A binder for this site on phosphoribosylglycinamide formyltransferase from Alphaproteobacteria faces a mixed chemical problem. Nonpolar side chains on the target's loops lie among acidic and basic ones, so an approaching helix must cover greasy surface while accommodating charges of both signs. All complexes described here are computer models, and every outcome is a prediction drawn from them, with nothing measured.

Target sequence: MIRLAILISGRGSNMLALADAIEDFGIDAEIAIVISNKDCDGITLAAKRGMSTKVIKRRDFDTRSNHDTAIAAAITASNAHYVFLAGYMAILSADFVEEFTGKLINIHPSLLPEFKGLDTHQRAIDAGALRHGASVHLVNAELDDGPLILQAWLDVNPSDTAEGLATRVLRLEHQLYPFVLFSLAEQHLGLSPDGAEWRVKDAALTAAPAAMRDVLAPCLCWPDDLSMQ

Starting binder: MTEEQKKKYKKYMEDLKDAVKNLKNMKDPSEDRLEYYQMLMEFLGNKINNSDLPEEAKKELREEHKKFEKILKKLIEEKREAQ

Predicted structure:
């Protein structure tokens, strides 16, 4: 049984997608705590579903480093094995990232290394990108630059708006993030300070619940295969 | 500069210019988005200062960082006045 801490700042749709997948597919994982840096709908929804929650507000601390230390302490007290960022709208300190090296996972709404940072959907449209998507990666001390775990892509339609593209990418994230969790729980995927190791690839996807497999099979990018196109 | 330093300089400059561009294009940004950009401004400032880049490269990055700081400060002030 793997234990997760999940960090959010808002609606927490990826956090809810992870929780739904654990329940619906019997993933051998549990959410040890959901932590937010502010009062938000995601915390309310997590608490209503019986999850342990904690709000650790930035304004209660003199420095961002002291705030990150308090979050790290809450994660440690929960006995979480991994930390999943799910719309956590803060930049983590280097000390925080170092403490959780190999255990800190994020999902980013672009095909990294493209479109690091915010507003990726509008930036993809403005650049005339033909493909867009989402990346799951380990977090390091650089902005959106940690080792890739897995990516999923979609075609950008000529008529896409930033809002429409964001919605389509978010639906993809809601299958991609749970599949990474499933693969981690099944030990098809190993994480360490050195990066991600996929022990099996096709077998991991074949073993996945049909709902995940049917969406992801035509559009998964494995980290090694992405460089080969 | 070494090839590693050139990549680092390009990365930080792109991040700074993207932040400035995004802020200029914002219409009525939320307090949450402004707070995120404030964190990003501090993060990039620290990366520049702590980097192994030559001082000439740091000066160029600091000029762009100053543009980031100015436009962010203006947006925060505009948000306060609208409330």
């Amino acid at each position: 049984m793997i234990r997760l801490a999940i960090l959010i700042s808002g609606r927490g749709s990826n956090m809810l997608a992870l929780a739904d997948a654990i329940e619906d597919f019997g993933i051998d994982a549990e959410i040890a705590i959901v932590i937010s840096n502010k009062d938000c709908d995601g915390i309310t929804l997590a608490a209503k579903r019986g999850m342990s929650t904690k709000v650790i507000k930035r304004r209660d601390f003199d420095t961002r480093s002291n705030h990150d230390t308090a979050i790290a302490a809450a994660i440690t007290a929960s006995n979480a094995h991994y930390v999943f960022l799910a719309g956590y709208m803060a930049i983590l300190s280097a000390d925080f990232v170092e403490e959780f090296t190999g255990k800190l996972i994020n999902i980013h709404p672009s095909l990294l290394p493209e479109f690091k940072g915010l507003d990726t959907h509008q930036r993809a449209i403005d650049a005339g990108a033909l493909r867009h998507g989402a990346s799951v990666h380990l977090v390091n001390a650089e902005l959106d630059d940690g080792p890739l775990i897995l990516q999923a892509w979609l075609d950008v339609n000529p008529s896409d708006t930033a809002e429409g593209l964001a919605t389509r990418v978010l639906r993809l994230e809601h299958q991609l993030y749970p599949f990474v969790l499933f693969s981690l729980a099944e030990q098809h995927l190993g994480l360490s300070p050195d990066g991600a190791e996929w022990r099996v690839k096709d077998a991991a996807l074949t073993a996945a619940p049909a709902a995940m497999r049917d969406v992801l099979a035509p559009c998964l990018c494995w980290p090694d295969d992405l460089s080969m196109q | 500069m070494t090839e590693e330093q050139k990549k680092k300089y390009k990365k930080y400059m792109e991040d700074l210019k993207d932040a400035v561009k995004n802020l200029k294009n914002m219409k009525d940004p939320s307090e949450d988005r402004l707070e995120y950009y404030q964190m990003l401004m501090e993060f990039l400032g620290n990366k520049i200062n702590n980097s192994d880049l030559p001082e000439e490269a740091k000066k160029e990055l600091r000029e762009e960082h100053k543009k980031f700081e100015k436009i962010l400060k203006k947006l925060i002030e505009e948000k306060r006045e609208a409330q």

The 83-residue helical binder meets the target mainly through its second helix, with some contact from the first. Each design modifies the current lead, initially this starting binder, and is judged against it.

## Design 1: K11R and E35M

In the binder's first helix, K11 rests against the target's E142 and D145, near the like-charged K116. In the second, E35 grazes target R64. Replacing them with arginine and methionine weakens predicted binding. The model cannot place this binder with confidence, so the cost may lie in the bulkier cation, the lost acid or both.

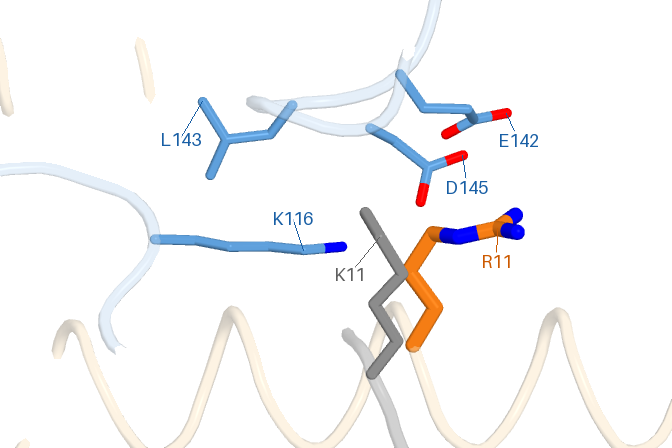
K11R beside target K116, E142, L143 and D145, with the old side chain gray, the new one orange and the target's residues blue. Dashes in these pictures mark polar contacts in a single prediction; some don't hold up in repeat predictions, and the text doesn't count them.

## Design 2: F43H

Binder F43, on the second helix, lies against target I91 and E142. Histidine in its place is predicted to be harmful, and no reliable binding geometry emerges. The smaller, more polar imidazole is probably a poorer partner for isoleucine than a phenyl ring.

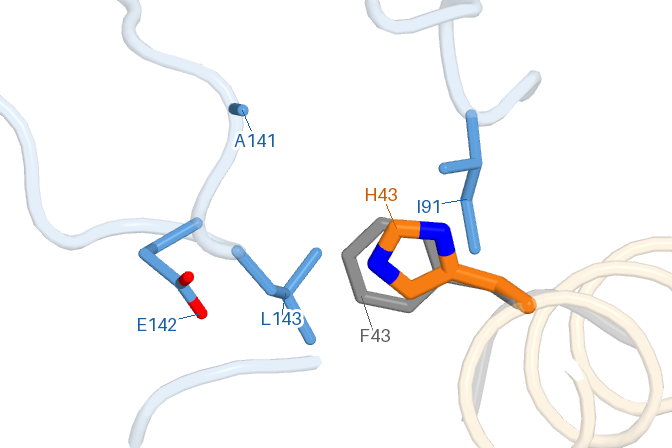
F43H with target I91, A141, E142 and L143.

## Design 3: K11L and F43I

Leucine replaces the binder lysine beside target E142 and D145, while isoleucine replaces the ring that covers target I91. The design underperforms badly in silico, and its placement is uncertain. Nonpolar character at 43 may be insufficient without a flat ring, but the lost charge at 11 could equally be responsible.

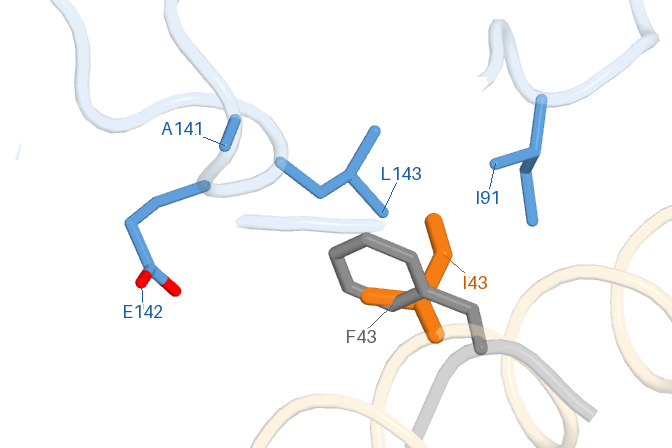
F43I with target I91, A141, E142 and L143.

## Design 4: E35Q and E42T

Two acids on the binder's second helix become neutral: E35, which brushes target R64, and E42, which forms a salt bridge with it. Predicted binding is much weaker. There is no dependable complex to inspect, though removing both counter-charges from around the arginine is a plausible cause.

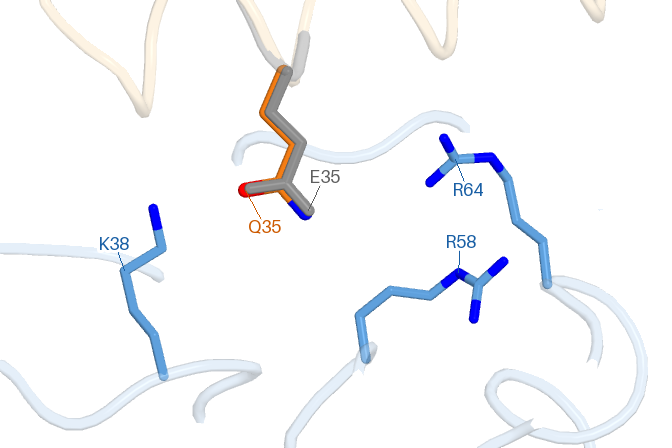
E35Q, laid onto the earlier design's pose, with target K38, R58 and R64.

## Design 5: Y12H and E35Q

Binder Y12, on the first helix, only just reaches target E142, and E35 has similarly slight contact with target R64. Changing them to histidine and glutamine is expected to hurt considerably. The docking becomes uncertain, and such marginal contacts do little to explain so large a loss.

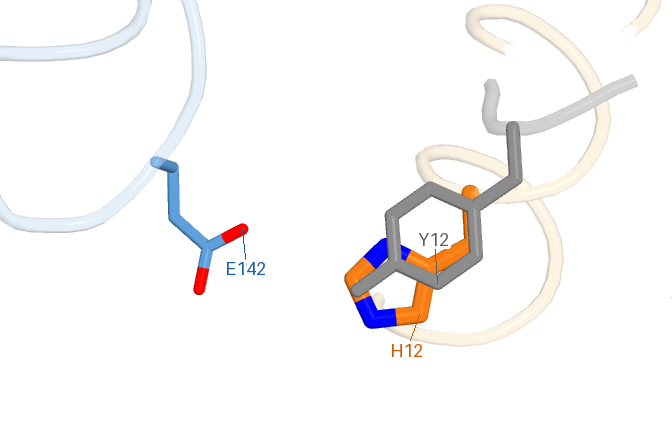
Y12H with target E142.

## Design 6: E42Q and K47R

Binder E42 pairs with target R64. Further along the helix, K47 pairs with target E142 and hydrogen-bonds to the backbone of A141. Although both substitutions are conservative, together they are predicted to be very damaging, and the model finds no convincing arrangement. Glutamine gives up a charge, and arginine may not reproduce lysine's bonding geometry, but their effects cannot be separated.

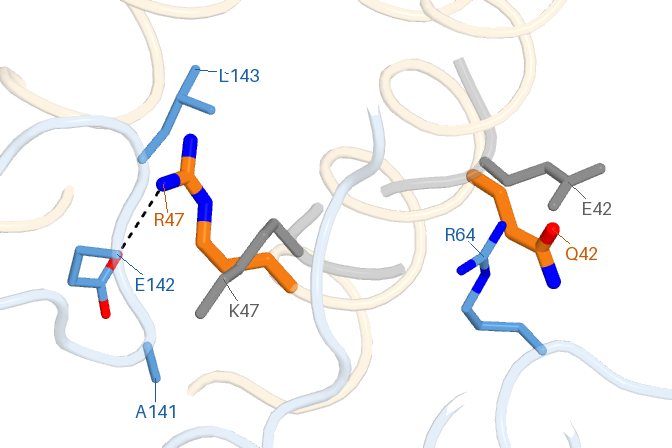
K47R and E42Q with target R64, A141, E142 and L143.

## Design 7: Y12W and R33E

Tryptophan replaces the binder tyrosine that skims target E142, and glutamate replaces R33, a second-helix residue salt-bridged to target D119. This design outperforms the start in silico and becomes the current lead, carrying both changes forward.

W12 hydrogen-bonds to E142, presumably through its indole NH, and E33 lies against target L118. Elsewhere, binder N22 now touches and hydrogen-bonds to target R123, while binder D15 comes near the like-charged E142. The new contacts appear to outweigh the lost salt bridge, though neither change can be credited alone.

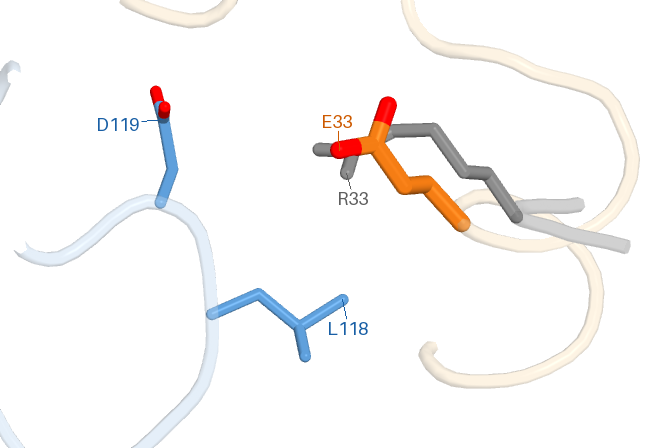
R33E with target L118 and D119.

## Design 8: N22Y

Binder N22, in the first helix, leans on target R123 and hydrogen-bonds to it. With tyrosine here, predicted binding is far weaker. The ring contacts R123 and target D119, but the hydrogen bond is gone, and binder D15 no longer sits near target E142. A compact polar group seems to suit this arginine better than a broad aromatic one.

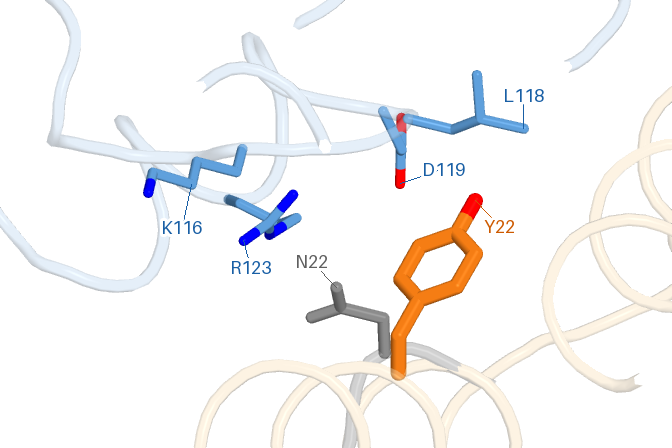
N22Y with target K116, L118, D119 and R123.

## Design 9: E42R

This change reverses the charge of binder E42, the salt-bridge partner of target R64. It is predicted to be harmful. R42 makes no lasting contact with the target, as one would expect of a cation facing another. The lost ion pair may also have contributed when threonine and glutamine occupied this position.

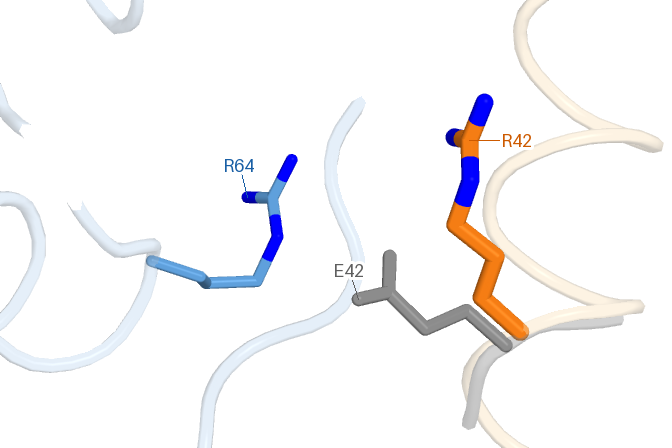
E42R with target R64.

## Design 10: D15S and Y36Q

Binder D15 sits near the like-charged target E142, while Y36, on the second helix, covers target I91 and L118. Serine and glutamine at these positions make the design underperform by a wide margin in silico, with no well-defined complex. Losing the ring over the nonpolar patch is the likelier problem, although the changes are tested only together.

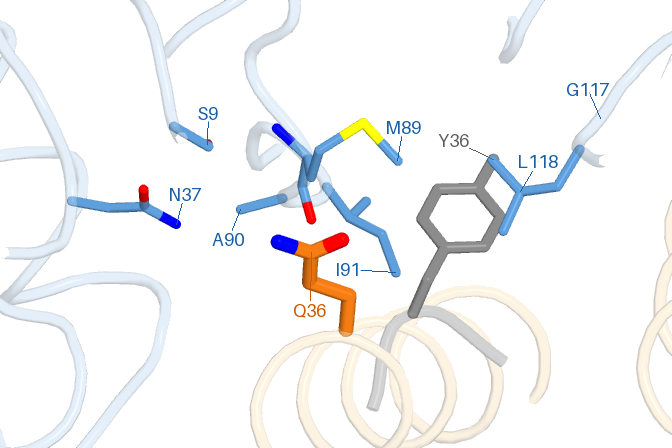
Y36Q with target residues including M89, A90, I91, G117 and L118.

## Design 11: D15Q

Here a single change swaps binder D15, the acid near target E142, for a neutral amide. It is expected to hurt. Q15 makes only glancing contact with target L143. Binder K11 gains a salt bridge with E142 and is no longer near target K116, but loses its contact with D145 and a hydrogen bond to the backbone of L143. The aspartate may help position this lysine, so an apparent repulsion is not automatically worth removing.

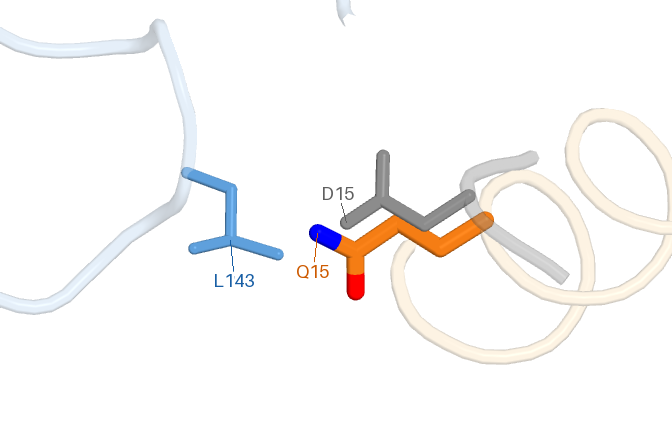
D15Q with target L143.

## Design 12: K11L and Y37R

In the current lead, binder K11 hydrogen-bonds to the backbone of target L143 and touches D145, near K116. Binder Y37, on the second helix, rests on target L118. Leucine and arginine in their places are predicted to be highly damaging, leaving the binder's position unresolved. Leucine's side chain cannot donate a hydrogen bond, and arginine brings charge to a nonpolar contact, so either could contribute.

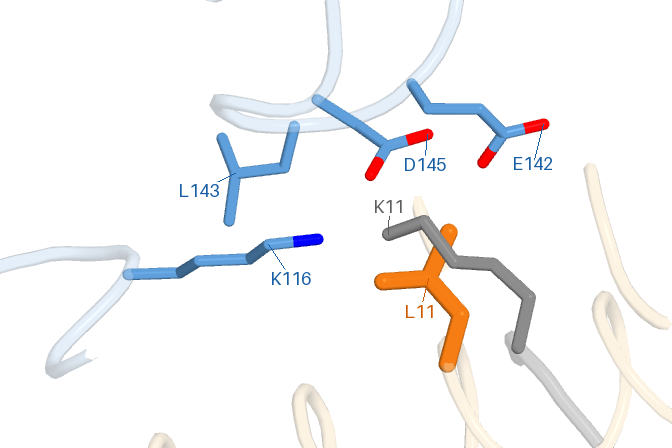
K11L with target K116, E142, L143 and D145.

## Design 13: K11P and Y37H

The same binder residues, K11 by target L143 and D145 and Y37 against target L118, become proline and histidine. Predicted binding is weaker. H37 still reaches L118, but P11 has no persistent target contact. Two other binder hydrogen bonds disappear, from W12 to target E142 and from K47 to the backbone of A141. Proline may distort the first helix as well as remove the lysine's interactions.

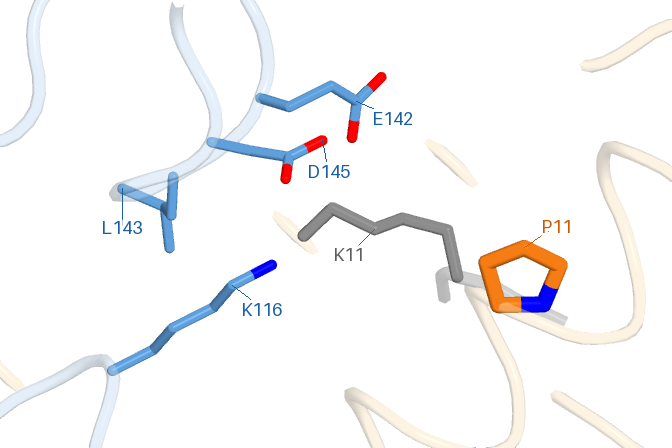
K11P with target K116, E142, L143 and D145.

## Design 14: Y37E and F43R

Charged residues replace two binder rings, Y37 on target L118 and F43 on target I91. The pair is expected to hurt severely, and the model settles on no trustworthy complex. Placing charges against aliphatic side chains probably costs hydration with little in return.

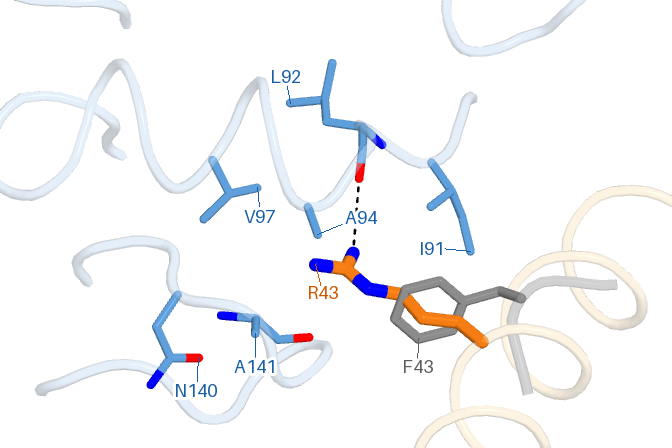
F43R with target I91, L92, A94, V97, N140 and A141.

## Design 15: M26F and M39Q

Binder M26, in the loop between the first two helices, has fleeting contact with target D119. Binder M39, on the second helix, lies against target R64, A90 and I91. Phenylalanine and glutamine here are predicted to be advantageous, and the design becomes the current lead.

F26 rests against target L118 and D119. Q39 keeps methionine's contacts and adds a hydrogen bond to the backbone of I91, suggesting that a side chain of similar length can gain from a polar tip. How the benefit divides between the changes is unknown.

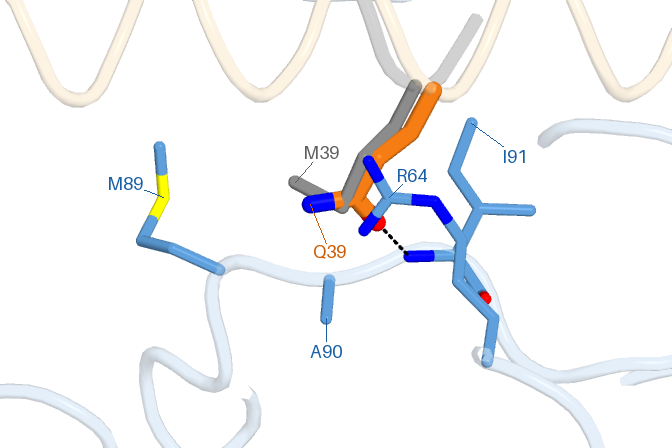
M39Q with target R64, M89, A90 and I91.

## Design 16: Y36W

Binder Y36 now contacts target M89, I91 and L118. Enlarging it to tryptophan strengthens predicted binding, and the change joins the current lead. W36 retains those partners and also reaches target G117 and L143. The broader indole probably covers the nonpolar patch more fully, which fits the poor showing of the design with glutamine here.

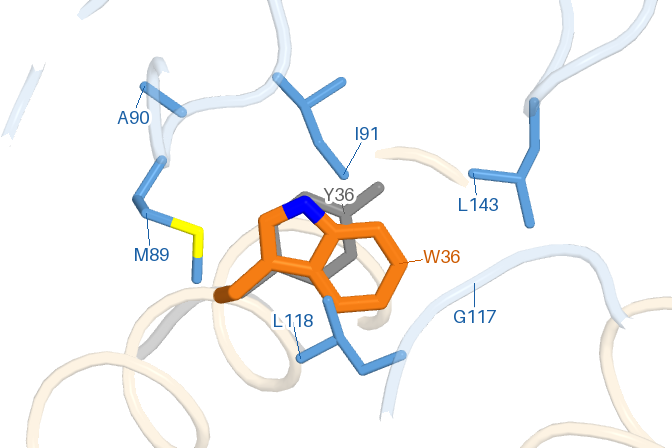
Y36W with target M89, A90, I91, G117, L118 and L143.

## Design 17: N22Y and E69N

Tyrosine replaces binder N22, the hydrogen-bond partner of target R123, while asparagine replaces E69, a third-helix residue with no regular target contact. The design strongly underperforms the current lead in silico.

Y22 touches R123 without the hydrogen bond, and N69 stays clear of the target. Binder K11 loses contact with target D145, and D15 is no longer near E142. Regained contacts of binder E42 with target R64 and F43 with E142 apparently fail to compensate. Given its earlier result alone, N22Y is the likely cause.

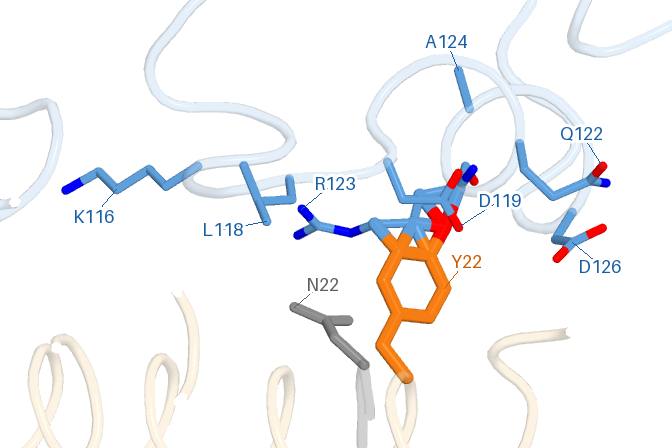
N22Y with target residues including L118, D119, Q122 and R123.

## What the target asks of a binder

The best design overall is design 16, which carries Y12W, M26F, R33E, Y36W and M39Q. Its predicted binding is much stronger than that of the start, and its interface is modelled with confidence.

Final binder: MTEEQKKKYKKWMEDLKDAVKNLKNFKDPSEDELEWYQQLMEFLGNKINNSDLPEEAKKELREEHKKFEKILKKLIEEKREAQ

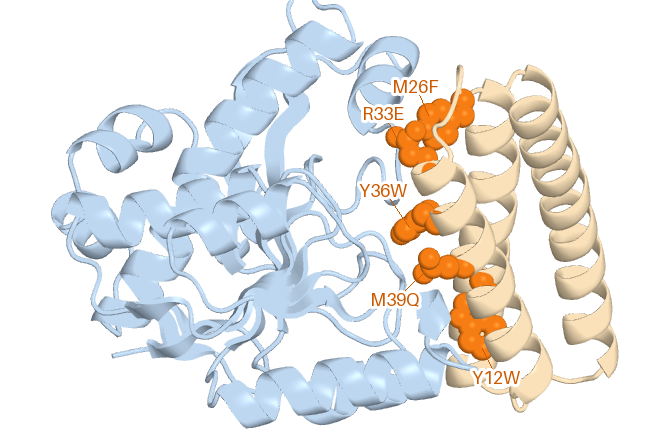
The whole final complex, with the target pale blue, the binder pale orange and the side chains that differ from the start as orange spheres.

The predictions favor a nonpolar face on the binder's second helix: a large aromatic at 36 spanning target M89, I91, G117, L118 and L143, with phenylalanine at 43 against I91. Binder L40, never varied, and Y37 complete this face.

Around it, they favor well-placed polar groups. Binder N22 hydrogen-bonds to target R123, W12 to E142, and Q39 to R64 and the backbone of I91. Binder K11 pairs with target D145, K47 with E142, and D32 with K38. Acids suit the approach to target R64, whose salt-bridge partner in the final model is binder E35 rather than E42. Support for W12, F26, E33 and Q39, and for keeping K11, E35, Y37 and K47, comes only from paired changes.

The predictions argue against histidine at binder position 43, tyrosine at 22, arginine at 42 and glutamine at 15. More broadly, they disfavor trading the rings over the nonpolar patch for polar or charged side chains, or giving up a hydrogen bond to target R123 for extra bulk.